The target was a predicted Vibrio signal-transduction protein containing cAMP-binding and CBS domains.

Its sequence, possibly a single domain: MVLEKTGENKKTLDIKKYAINLIIDLARIYGLAVECDSSNTEERFTRANERGMLSEDAYKNILNTYQYILMFRQHHQLEALKKGEEPDNHINPDSFGSFERGNLKDAFRIISSLQEAAKVRFAGRM

The starting nanobody, numbered sequentially like the target: QVQLQESGGGLVQAGGSLRLSCAASGTISYLLSSGWYRQAPGKEREFVATIYIGGDTDYADSVKGRFTISRDNAKNTVYLQMNSLKPEDTAVYYCAVEDILDWGSAGEYPYWGQGTQVTVSS

This is the structural model for those sequences.
């Protein structure tokens, strides 16, 4: 018999804390580095790419990831409202099909990759 | 890519206490969930305790009130404090984890330790 994880319905991941806020923080770091005037997360990444601080691939990946995560959170909150529940930022990855689980893993990997790149680029300034 | 090393097992008298540690190393970002399982000779491996990234915990009925799972995120280490030990707690104890970057299929852990023996004498 395969041993099943217990408590799977209580695995809650705060997507704001572990995804959205991390992307916003990365945008602040890159925006400051290129003296971007805007506080807009997407514009900060765009200016960093234009100034050569962020490669084309890294730029496309983080922007698409940000847009995906925002859309995912919005859908999650709308589903809670449809059920008359309080919307929040907590998700259970075990409750999703393989397609959504895969997309979430890719999103976290892209965020982590850019965090690592930022550490390397800005190590002496932080 | 994650390696787990359990420690803290050993021989203890009934009523005694032990604290198990599970040190995770390798490519780790955030531990999504971490758990302890145990297997006695001739029996199937069974759930003991789980701690989730948000801090929630869950316990098998047989250990509730006696065992406490905890973690130290700075050290990527998961602990199992075992109090009021009984001979039926004798087993090999296994640590299992999921990292936020590399998690298993729904309902399964991708990474397991090699186990540490706990023996409770009467």
């Amino acid at each position: 018999m395969v041993l099943e994880k217990t408590g799977e319905n209580k695995k809650t991941l705060d997507i704001k804390k572990y995804a959205i806020n991390l992307i916003i923080d990365l945008a602040r770091i890159y925006g400051l580095a290129v003296e971007c005037d805007s506080s807009n997360t997407e514009e900060r990444f765009t200016r960093a790419n234009e100034r050569g601080m962020l490669s084309e691939d890294a730029y496309k990946n983080i922007l698409n990831t940000y847009q995906y995560i925002l859309m995912f959170r919005q859908h999650h909150q709308l589903e809670a409202l449809k059920k008359g529940e309080e919307p929040d930022n907590h998700i259970n990855p075990d409750s999703f099909g393989s397609f959504e689980r895969g997309n979430l893993k890719d999103a976290f990997r892209i965020i982590s990759s850019l965090q690592e790149a930022a550490k390397v680029r800005f190590a002496g300034r932080m | 890519q994650v390696q787990l090393q359990e420690s803290g097992g050993g021989l203890v008298q009934a009523g005694g206490s032990l604290r198990l540690s599970c040190a995770a190393s390798g490519t780790i970002s955030y531990l999504l969930s971490s758990g302890w399982y145990r297997q006695a000779p001739g029996k199937e491996r069974e759930f003991v305790a789980t701690i989730y990234i948000g801090g929630d915990t869950d316990y098998a009925d047989s250990v509730k009130g006696r065992f406490t799972i905890s973690r130290d995120n700075a050290k990527n280490t998961v602990y199992l404090q075992m109090n009021s030990l009984k001979p039926e707690d004798t087993a090999v104890y296994y640590c299992a984890v999921e990292d936020i970057l590399d998690w298993g299929s729904a309902g399964e852990y991708p990474y397991w330790g090699q186990g540490t023996q706990v023996t409770v004498s009467s």

All structures and outcomes here were predicted by computer, not measured.

When G54F/D58Q was introduced in the first trial, the predicted complex was weaker. Both CDR2 residues had only grazed the target, G54 at T12 and D58 at T6 and G7. The nanobody now sat differently: F54 packed against target N64, T65, D106, A107 and I110, while Q58 found no steady partner. The new ring may have favored another site, but neither edit was tested alone. The starting design remained the running best.

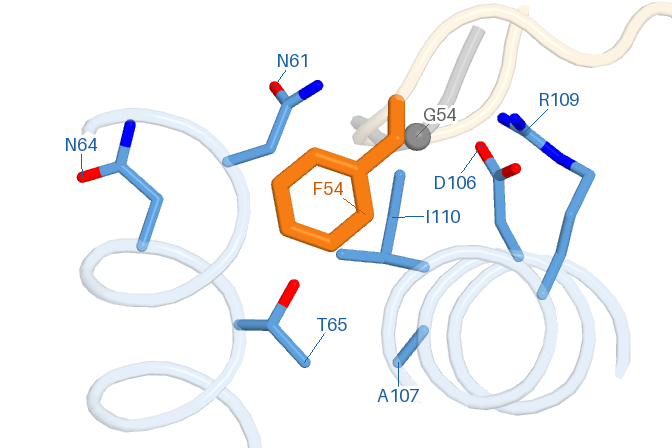
G54F near target N64, T65, D106 and I110, with the old binder laid onto the new pose (old side chain gray, new orange, target residues blue). In every panel, a dashed line is a polar contact in that particular model; the description keeps to bonds found in a majority of the models.

A note on Y52V: predicted binding went down sharply. This CDR2 tyrosine had hydrogen-bonded to the backbone of target G7 and rested against target K10. With valine, the nanobody could not be placed reliably, perhaps because a short side chain offered neither the reach nor the hydroxyl.

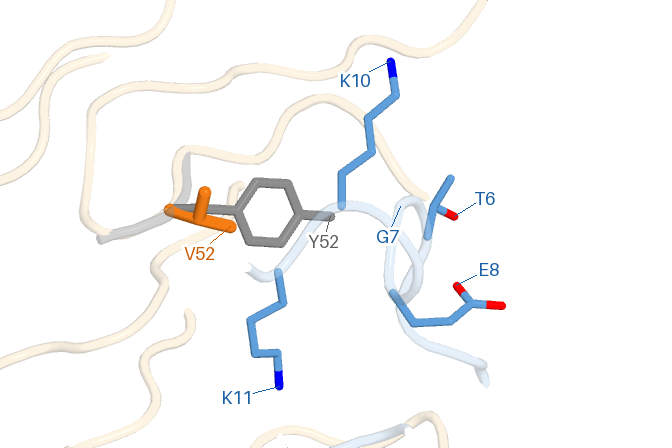
Y52V laid onto the earlier pose, near target G7, K10 and K11.

Introducing E98D greatly lowered predicted binding. In CDR3, E98 had formed a salt bridge with target K5, despite lying near the like charge of target D94. Aspartate left the pose uncertain. It kept the charge but was one carbon shorter, so reach probably mattered.

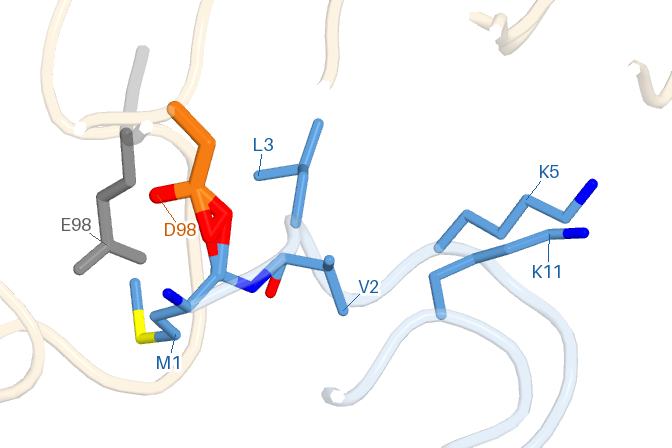
E98D with target L3, K5 and K11.

When S105P was introduced, the modelled complex was tighter. Serine in CDR3 had just brushed target R101, whereas proline packed against it, and binder W103 gained a hydrogen bond to the backbone of target P93. The binder gave up D102's salt bridge to target R109, along with backbone hydrogen bonds from G104 and G107 to target R101 and K5. Proline restricts the backbone and may have steadied a useful loop shape. This became the running best.

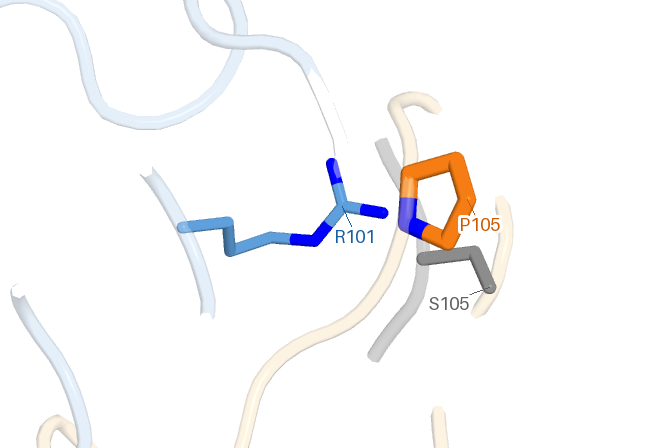
S105P beside target R101.

With I53Y, predicted binding went far down. The CDR2 isoleucine had nestled against target L13 and Y18, a natural hydrophobic match. Tyrosine yielded no dependable pose, suggesting that its larger ring suited that patch poorly.

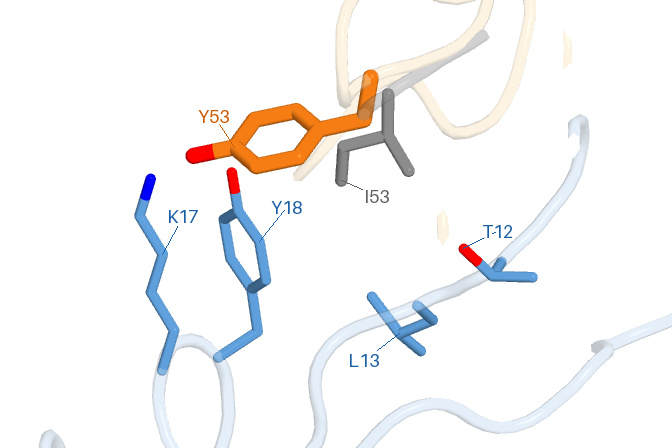
I53Y laid onto the earlier pose, near target L13 and Y18.

Introducing L32K lowered computed binding a great deal. Leucine in CDR1 had lain against target L13 and P93, and with lysine the arrangement was unresolved. Putting a charge against those nonpolar side chains was plausibly costly.

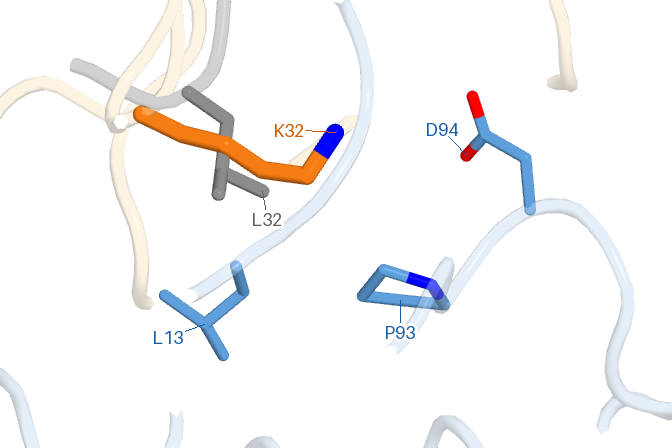
L32K with target L13, P93 and D94.

When G104S was introduced, the predicted complex was much weaker. The CDR3 glycine had skimmed target D94 and R101, and serine only skimmed target K5. The clearer losses were nearby: binder W103's hydrogen bond to target P93, and binder A106's packing on target D94. Glycine may have allowed a turn that positioned its neighbors.

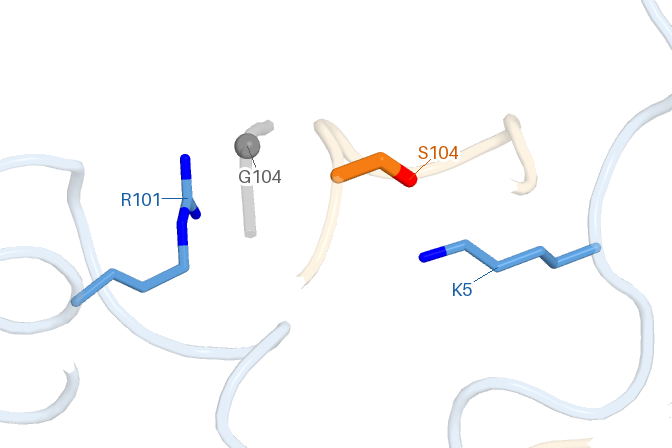
G104S with target K5 and R101.

A note on S29Y/T57F: predicted binding went up. In CDR1, S29 had lacked a steady partner, but tyrosine reached target helix residues S112 and Q115 and hydrogen-bonded to the latter. In CDR2, a glancing contact between T57 and target K10 became a backbone hydrogen bond with F57. Either edit or both could have helped, and both joined S105P in the running best.

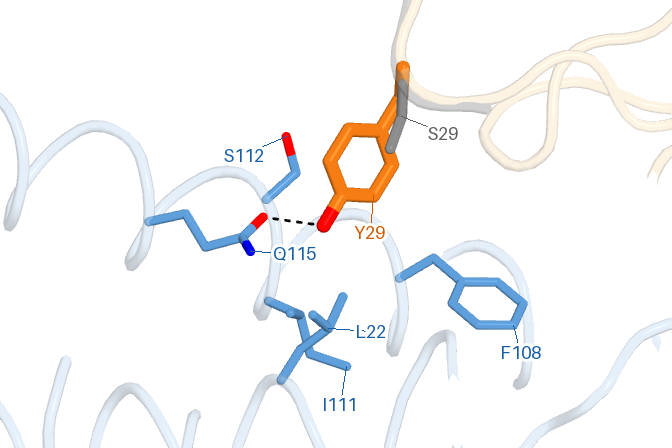
S29Y with target L22, F108, I111, S112 and Q115.

Introducing G54T/D102L sharply lowered predicted binding. Binder G54 had scarcely met target T12, and binder D102 had scarcely met target K105, yet the variant had no trustworthy pose. Those faint contacts did not explain the drop, and losing CDR2 flexibility could not be separated from losing a CDR3 charge.

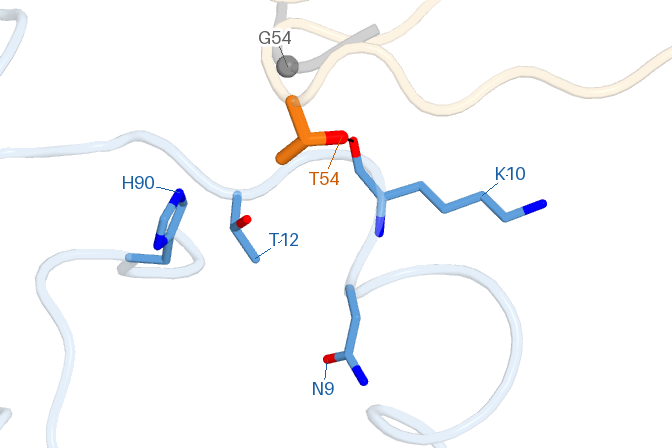
G54T with target N9, K10, T12 and H90.

When A106P was introduced, the predicted complex was about as tight as before. Alanine and proline at this CDR3 position both packed against target D94, so the ring seemed to be tolerated without adding anything. The running best kept alanine.

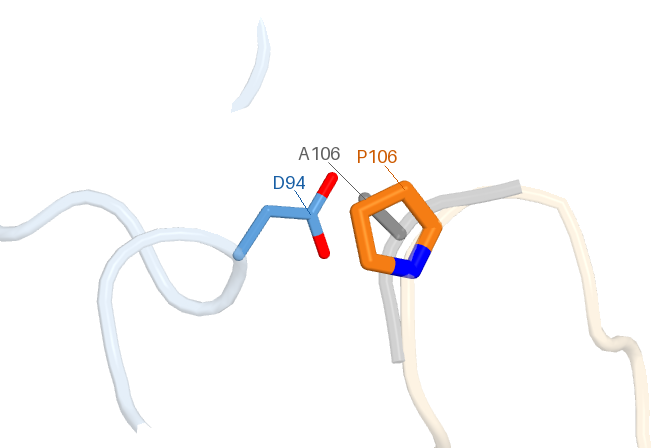
A106P beside target D94.

With G104Y, computed binding went down. Tyrosine merely traded glycine's light contacts with target D94 and R101 for light ones with K11 and D94. Binder D102 regained its salt bridge to target R109, but binder L32 came away from target L13 and P93, and binder I100 from target Y18. Replacing glycine apparently disturbed packing well beyond its own position.

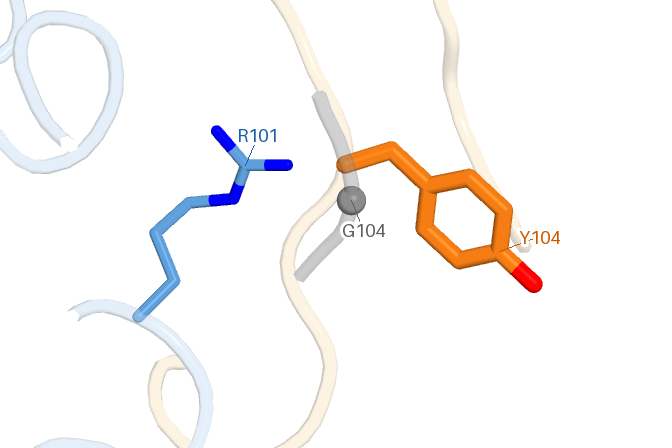
G104Y with target R101.

Introducing G104D greatly lowered predicted binding. Where glycine had grazed target D94 and R101, aspartate made a backbone hydrogen bond to target K5. Binder Y29, Y30 and P105 picked up packing, but Y29 lost its hold on target Q115, and binder L32 left target L13. Small polar, aromatic and acidic replacements had now all fared worse, pointing to a need for glycine's compactness or backbone freedom.

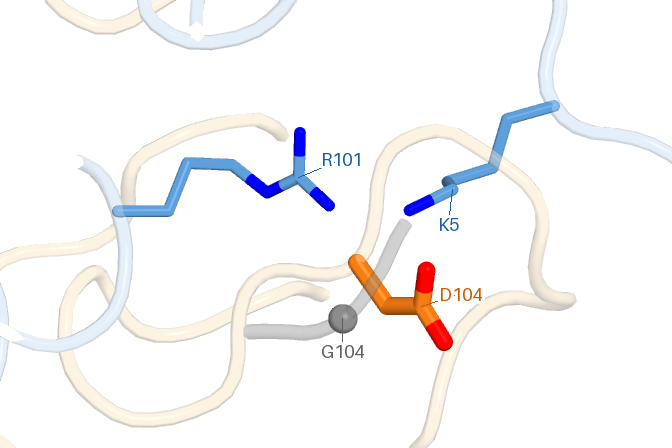
G104D with target K5 and R101.

When I53F was introduced, the modelled complex was far weaker. Isoleucine's packing against target L13 and Y18 gave way to an uncertain pose. Since phenylalanine fared like tyrosine, the likely trouble was aromatic bulk or shape rather than the hydroxyl.

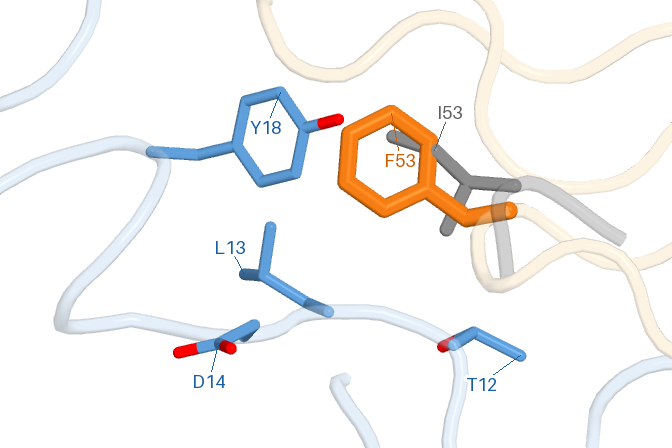
I53F with target T12, L13, D14 and Y18.

A note on S33A/P105S: predicted binding went down. CDR1 position 33 hardly touched target K11 with either side chain, while restoring serine at 105 loosened the packing on target R101. Binder G104 recovered its backbone hydrogen bond to that arginine, but W103's bond and L32's packing to target P93 disappeared, as did I100's packing on target Y18. The earlier S105P trial made the missing proline the likelier cause, though S33A was never isolated.

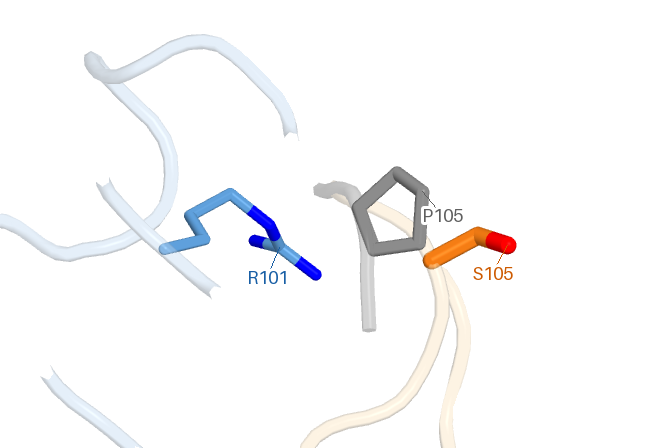
P105S beside target R101.

Introducing L101W lowered predicted binding steeply. This CDR3 leucine had packed against the target helix at F108 and R109, with a backbone hydrogen bond to R109. No convincing pose emerged with tryptophan, which may have been too large to lie so close to the helix.

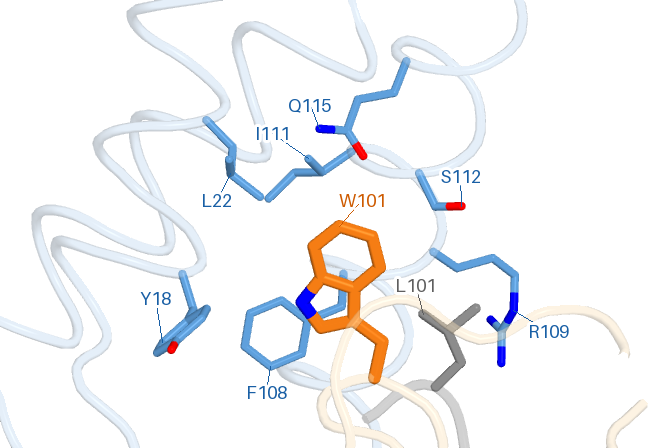
L101W with target Y18, F108, R109 and S112.

When D102W was introduced, the predicted complex was much weaker. The aspartate had made only marginal contact with target K105, and the variant could not be positioned with confidence, so contacts offered little explanation. A small acid may have suited this lysine- and arginine-bearing helix better than a hydrophobic group, which would also fit the paired trial containing D102L.

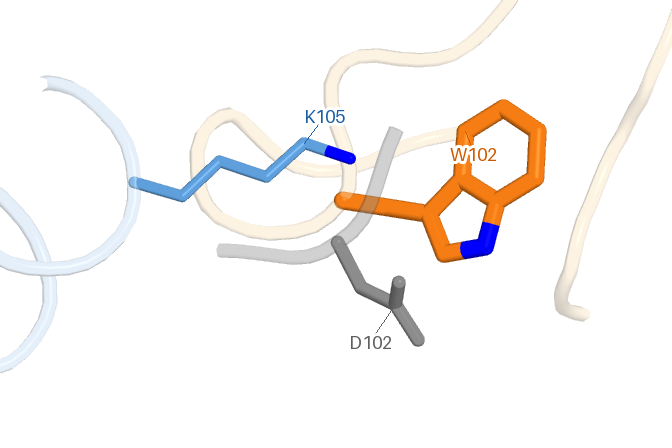
D102W with target K105.

With I100L, predicted binding went up. Isoleucine in CDR3 had touched target L13, Y18 and F108, and leucine kept L13 and F108. Meanwhile binder Y29 left target Q115, packed against target L22 and F108, and hydrogen-bonded to the backbone of target Y18, while binder L32 lost target L13. Moving a side-chain branch may have let CDR1 settle more favorably against the helices. This became the running best.

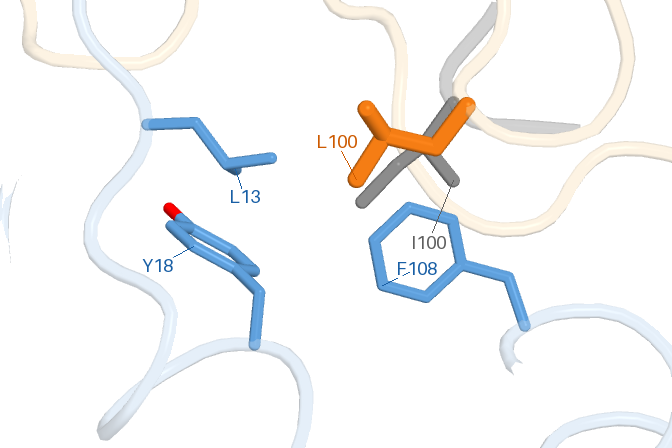
I100L with target L13, Y18 and F108.

Introducing L32Y greatly lowered computed binding. Tyrosine packed against target K11 and P93, as leucine had. However, binder W103 lost its hydrogen bond to target P93 and binder P105 its packing on target R101, although binder G104 gained a backbone hydrogen bond and binder E98 moved away from the like charge of target D94. The larger ring may have displaced CDR3. Together with L32K, this suggested a preference for a medium-sized nonpolar side chain.

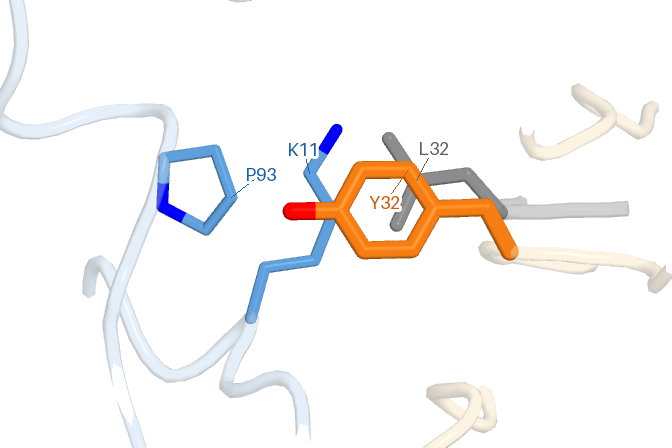
L32Y with target K11 and P93.

The best design overall carried S29Y/T57F/I100L/S105P. It was predicted to bind far better than the starting nanobody, and its interface was modelled with confidence.

Its sequence: QVQLQESGGGLVQAGGSLRLSCAASGTIYYLLSSGWYRQAPGKEREFVATIYIGGDFDYADSVKGRFTISRDNAKNTVYLQMNSLKPEDTAVYYCAVEDLLDWGPAGEYPYWGQGTQVTVSS

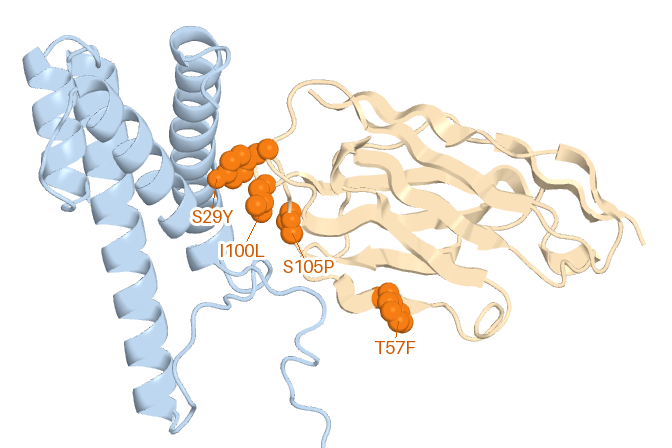
The whole final complex, with the target pale blue, the binder pale orange and the side chains that differ from the start as orange spheres.

What the predictions favored, then, was a closely fitted hydrophobic CDR3. Binder L100, L101 and W103 gathered around target F108, with W103, never itself edited, also reaching target P93, R101, L104 and K105. The loop did best with glycine at 104 and proline at 105, while 106 accepted alanine or proline. Binder Y29, introduced together with F57, added a ring against the target helices, and binder positions 32 and 53 favored medium aliphatic side chains.

Around that core, the favored design met the target's lysines with a tyrosine and acids. Binder Y52 lay against target K10 and K11, and binder D58, E98 and D102 formed salt bridges with target K10, K11 and K105, respectively. The predictions argued against shortening binder residues 52 or 98, putting lysine at 32, replacing glycine at 104, or adding aromatic bulk at 32, 53, 101 or 102.